# Edits to a nanobody against ATP synthase subunit epsilon

The target is F0F1 ATP synthase subunit epsilon from an Omnitrophica bacterium: MEPFYELKVLTPKGAVYAGQVIHALVPAEDGFIGVLANHAPYVSSSSGGRFEVRERNDHLIKFRAGAGFFEVANNQATFFTQTWEPL

The starting binder is a 125-residue nanobody: QVQLQESGGGLVQAGGSLRLSCAASGRTSSIKVMGWFRQAPGKEREFVATIVIILGSTYYTDSVKGRFTISRDNAKNTVYLQMNSLKPDDTAVYYCAARTRLSGSPDDENKYDYWGQGTQVTVSS

Modelled complex:
């Protein structure tokens, strides 16, 4: 069984993405980071940019994210952002 | 520069409670994460709890989950560690720590730039 974690993306108006993912490419403070399941606790600011998600069914989805913050711990990840658009 | 001052340590019987305080002064607007670490005699210093200031998110080491609560005063320059159901194994010097960079693991002690002098917590049976 391929390990996964829960990802949510929140804007001021509410949740705009929720899903079980095996990998996310996240625009973090010092560049893009790849986040797999069982990632150690991590937090970062983000200036936005490309955000990619690989879901449990191996479906790859690409988004353009606004500025915000990312955090992950205990297989729960949240990206807080101003805007979130499919590519 | 940031200065941190702990208070609230002491001697308590097992099962009891203590509340630690950490007051920050100096360039406190630069602080992004604050937390508590502890060091028992003969052991390495270990992570206890942290709070991410802008997000309000809290992180705890497994051995204190459900017993300890980290919180922040509305005045925003003081954090607390409420310690309930204390055990002899919680005996340690507790250090307040702060860091000015947000990014990284909240439990990584090497990311913390400022440290208090520590306050002793002793839990007797």
């Amino acid at each position: 069984m391929e390990p996964f974690y829960e990802l949510k993306v929140l804007t001021p108006k509410g949740a705009v993405y929720a899903g079980q993912v095996i990998h996310a490419l996240v625009p973090a403070e010092d560049g893009f980071i790849g986040v797999l399941a069982n990632h150690a606790p991590y937090v970062s600011s983000s200036s936005g940019g490309r955000f990619e998600v690989r879901e449990r069914n191996d479906h790859l989805i690409k988004f353009r994210a606004g500025a915000g913050f990312f955090e992950v711990a205990n297989n729960q990840a949240t990206f807080f952002t101003q805007t979130w658009e499919p590519l | 520069q940031v200065q941190l001052q702990e208070s609230g340590g002491g001697l308590v019987q097992a099962g009891g409670s203590l509340r630690l305080s950490c007051a920050a002064s100096g360039r406190t607007s630069s602080i992004k994460v604050m937390g508590w670490f502890r060091q028992a005699p003969g052991k390495e210093r270990e992570f206890v709890a942290t709070i991410v200031i802008i997000l309000g998110s809290t992180y705890y080491t497994d051995s204190v989950k459900g017993r300890f609560t980290i919180s922040r005063d509305n005045a925003k320059n003081t954090v607390y560690l409420q310690m309930n159901s204390l055990k002899p194994d919680d005996t340690a010097v507790y250090y307040c720590a702060a860091r000015t960079r947000l990014s990284g693991s909240p439990d990584d002690e090497n990311k913390y730039d400022y440290w208090g002098q520590g306050t002793q917590v002793t839990v007797s049976s």

The site comprises target strand residues Y42, V43, S44, S45, F69, E71, A73 and F80, with loop residues E29, A40, P41 and N74. The binder's CDR3 lies along the P41–S45 stretch, while its CDR2 reaches across to F69, E71 and F80. Numbering is sequential along each chain and follows no antibody scheme. None of these binders has been made or assayed, so all structures and binding effects are computed.

## CDR3 and the strand around V43

The first mutant carries G104Q, replacing a binder glycine that forms a backbone hydrogen bond with target V43. Relative to the starting design, the edit is predicted to weaken the association greatly. No reliable complex emerges, possibly because the close approach of the two backbones leaves little room for a side chain.

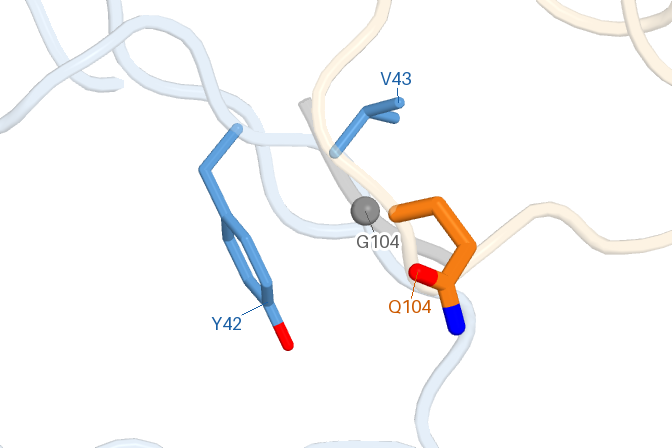
G104Q beside target Y42 and V43, with the old side chain gray, the new one orange and target residues blue. The close-ups each come from a single predicted structure, whose polar contacts are dashed; only those that persist from model to model count as bonds in the text.

T100S shortens a CDR3 residue that has no consistent contact with the target. Once it is introduced, the modelled interaction persists essentially unaltered. Serine also stays clear of the target, and the loss of contact between binder L102 and target S44 has little apparent cost. Threonine is kept.

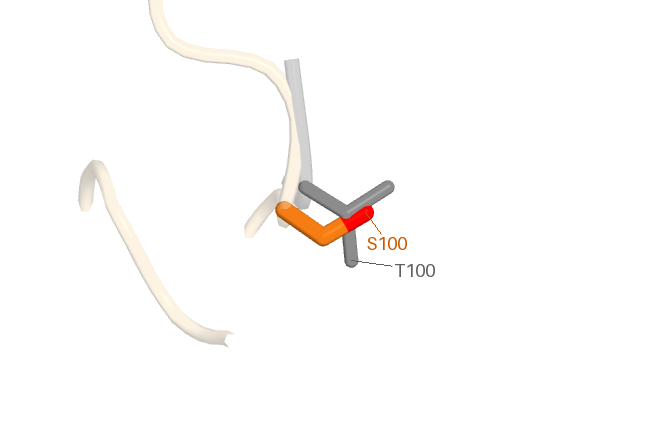
T100S, with no target residue near enough to draw.

The next mutant combines R99D and P106W. Binder R99 only grazes target V43, while P106 rests against target P41. The predicted effect on binding is strongly negative, and the complex becomes uncertain. Either the charge reversal or the bulky indole could be responsible.

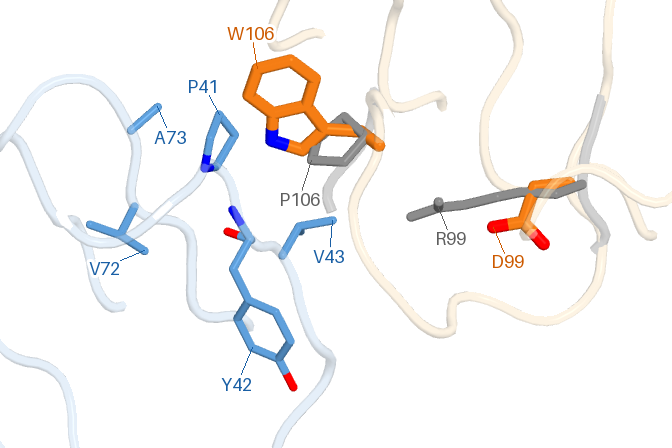
R99D and P106W overlaid on the earlier pose, near target P41, Y42 and V43.

I54L alters a CDR2 contact with target F69, and the accompanying G104P replaces the glycine paired with target V43. This sequence is expected to bind far more loosely and has no dependable pose. Proline lacks an amide hydrogen and constrains the backbone, which could disrupt the pairing, although I54L may contribute.

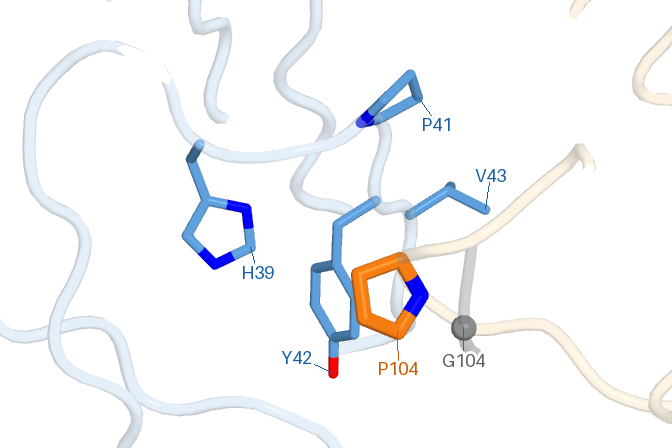
G104P overlaid on the earlier pose, near target P41, Y42 and V43.

## The hydrophobic surface from V43 to F80

L102D changes a binder leucine that lies against target V43, S44, S45 and F69. Compared with the starting design, still the best design so far, it sharply weakens the predicted association. The binder cannot be placed with confidence, probably because burying a carboxylate against valine and phenylalanine costs it water without supplying a countercharge.

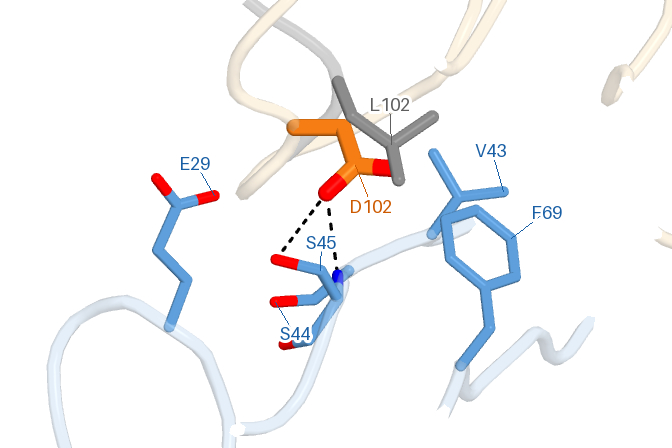
L102D among target V43, S44, S45 and F69.

V52Y enlarges a CDR2 residue that touches target V43. With tyrosine in place, the computed interaction weakens severely, leaving no credible binding geometry. The aromatic ring may be too large for the space beside V43.

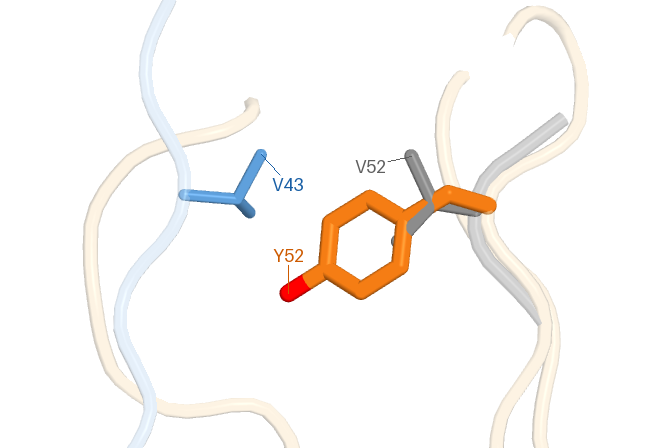
V52Y overlaid on the earlier pose, beside target V43.

L55E and L102F are introduced together. Binder L55 contacts target F69 and F80, and L102 contacts F69 and the V43–S45 segment. Their joint effect on predicted binding is strongly negative, with no well-defined complex. Placing a charge against two phenylalanines is a plausible cause, but this mutant cannot separate the edits.

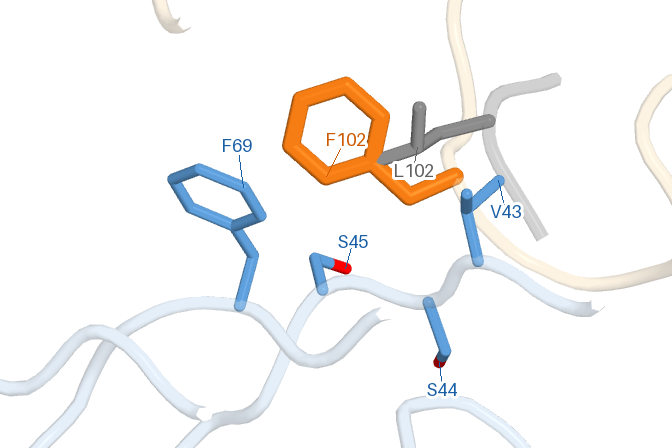
L102F near target V43, S44, S45 and F69.

Another mutant pairs V52I, at the contact with target V43, with P106L, at the contact with target P41. It is predicted to bind much more tightly and becomes the best design so far, carrying both edits forward. I52 still touches V43, while L106 spreads over P41, Y42 and V43 and forms a backbone hydrogen bond with P41. Elsewhere, binder S103 gains a hydrogen bond to the backbone of target S45, while binder S105 loses its bond to P41 and L102 its contact with S44. Replacing proline frees a backbone amide and extends the nonpolar surface, which may explain the gain, though the share due to V52I is unknown.

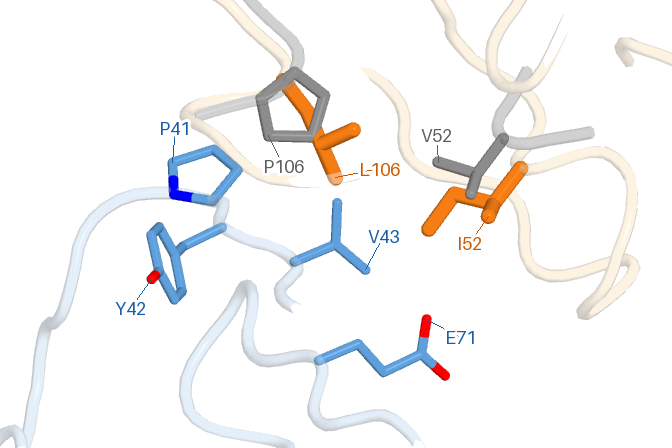
V52I and P106L with target P41, Y42, V43 and E71.

L102F is now made alone, where the leucine touches target V43, S45 and F69. Relative to the best design so far, it leaves the predicted association about the same, and leucine is retained. The ring keeps those contacts and adds S44, while binder I54 loses contact with F69. This tolerance points to L55E as the likelier problem in the earlier pair, although the background has changed.

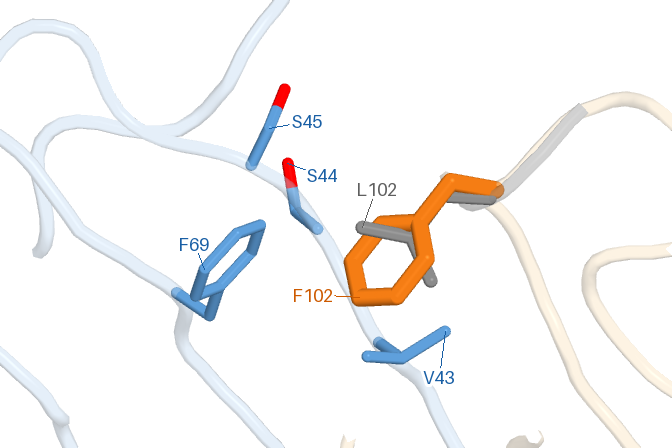
L102F against target V43, S44, S45 and F69.

## The CDR2 and CDR3 contacts around the central strand

L55D and S103A alter two separate contacts. Binder L55 covers target F69 and F80, whereas S103 touches target E29 and S44 and hydrogen-bonds to E29 and the S45 backbone. Once both edits are introduced, the modelled interaction weakens drastically and no trustworthy pose remains. An acid again faces the aromatic patch, but the missing hydroxyl could also matter.

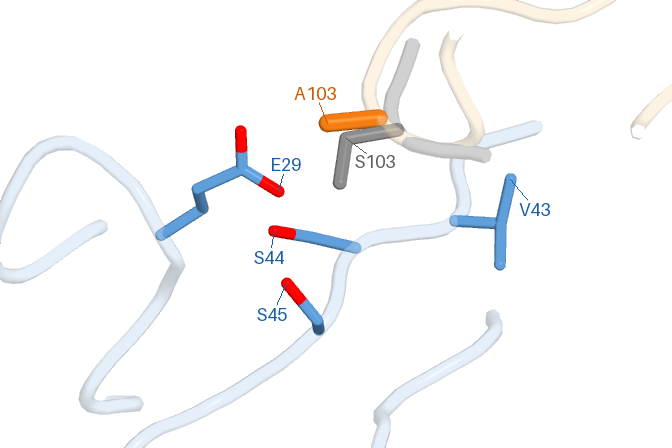
S103A near target E29, V43, S44 and S45.

S105L replaces a binder serine that now only brushes target P41 and Y42. Its predicted effect on binding is positive, and it joins the best design so far. Leucine settles against Y42, and this nonpolar contact presumably outweighs the loss of contact between binder L102 and target S45.

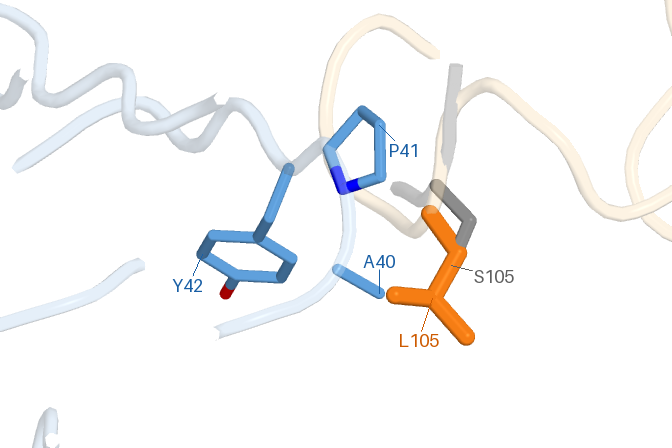
S105L beside target A40, P41 and Y42.

L106S shrinks the binder residue that spans target P41, Y42 and V43 and bonds to the P41 backbone. This mutant is expected to bind much more loosely. Serine preserves the hydrogen bond and the P41 contact but reaches neither Y42 nor V43, and binder D107 loses a contact with P41. The backbone bond alone therefore seems insufficient to account for leucine's value.

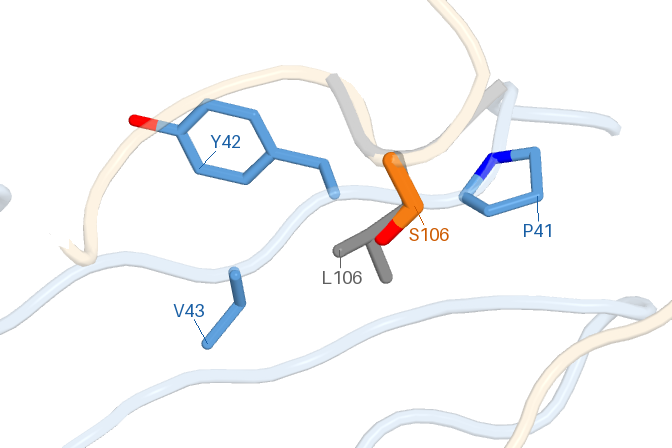
L106S near target P41, Y42 and V43.

Y59V removes a CDR2 tyrosine that hydrogen-bonds to target E71 and touches A73. The edit strengthens the predicted association relative to the best design so far and is carried forward. Valine gives up the hydrogen bond but contacts both P41 and A73. A compact nonpolar group may fit there better, while an exposed hydrogen bond competes with water and may add little.

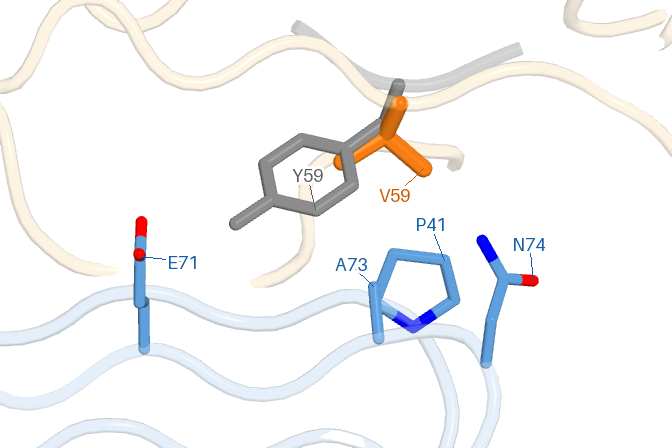
Y59V among target P41, E71, A73 and N74.

S103G strips away the binder side chain that touches target E29 and S44, at a position hydrogen-bonded to E29 and the S45 backbone. With this edit, the computed interaction weakens. Glycine makes only glancing contact with E29, V43 and S44, and both bonds disappear. The hydroxyl probably anchors the loop, although glycine's flexibility may add to the cost.

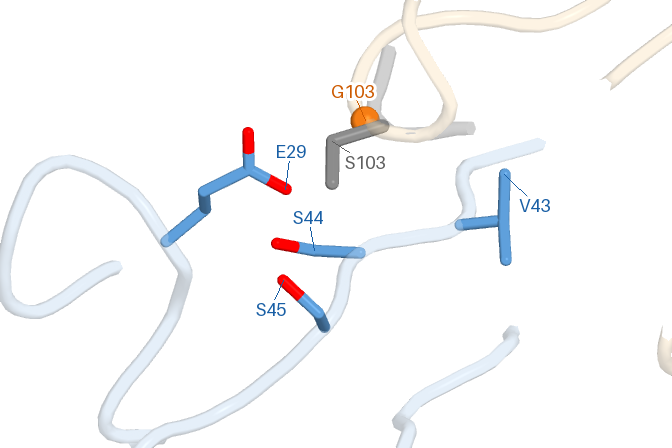
S103G near target E29, V43, S44 and S45.

L106V puts a shorter hydrophobic residue at the binder's contact with target P41, Y42 and V43. Its predicted effect is negative, though milder than that of serine. Valine retains the P41 contact and backbone bond but loses Y42 and V43. New contacts from binder L55 to target E71 and binder L105 to target A40 do not compensate, suggesting that leucine's reach matters as well as its hydrophobicity.

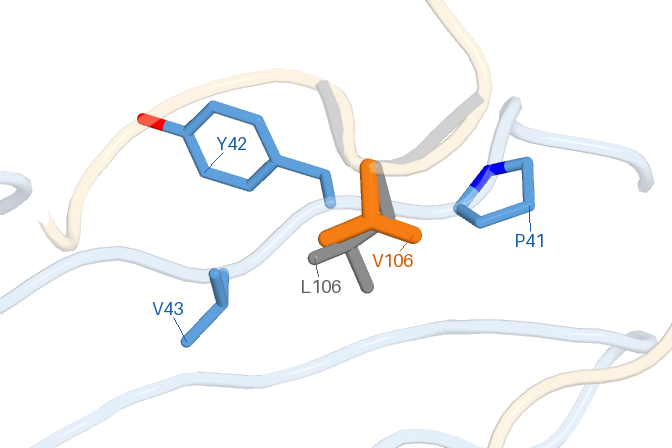
L106V beside target P41, Y42 and V43.

I52M and R99V change two binder residues near target V43, which I52 contacts and R99 scarcely reaches. The sequence is predicted to bind far more loosely, with no convincing pose. Methionine may fit poorly, or arginine may support the CDR3 conformation; the contacts do not settle the question.

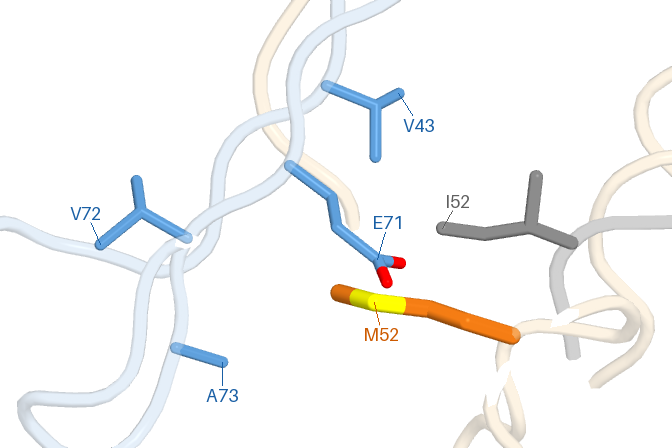
I52M near target V43, E71, V72 and A73.

## What the target wants from a binder

The best design overall carries V52I, Y59V, S105L and P106L. Its interface is modelled with confidence, and it is predicted to bind far better than the starting nanobody: QVQLQESGGGLVQAGGSLRLSCAASGRTSSIKVMGWFRQAPGKEREFVATIIIILGSTVYTDSVKGRFTISRDNAKNTVYLQMNSLKPDDTAVYYCAARTRLSGLLDDENKYDYWGQGTQVTVSS

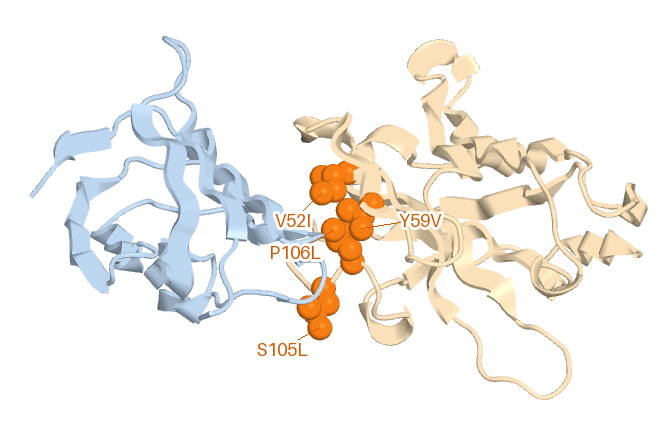
The final complex, with the target pale blue, the binder pale orange and the changed side chains as orange spheres.

The predictions favor a CDR3 that pairs its backbone with target P41 and V43 and covers the adjacent surface with nonpolar side chains. On the binder, this means glycine at 104, leucines at 105 and 106, and leucine or phenylalanine at 102. Serine at 103 supplies a polar anchor to target E29 and S45.

In CDR2, the favored arrangement has isoleucine at 52 against target V43, valine at 59 against P41 and A73, and I54 and L55 over the F69–F80 patch. Binder S57 retains a hydrogen bond to target E71, but its importance is untested.

The predictions argue against aspartate at binder position 102, tyrosine at 52, replacing G104 or S103, and shortening L106 to serine or valine. Acids at 55, tryptophan at 106, methionine at 52 and replacements of R99 also warrant caution, although each appears only alongside another edit.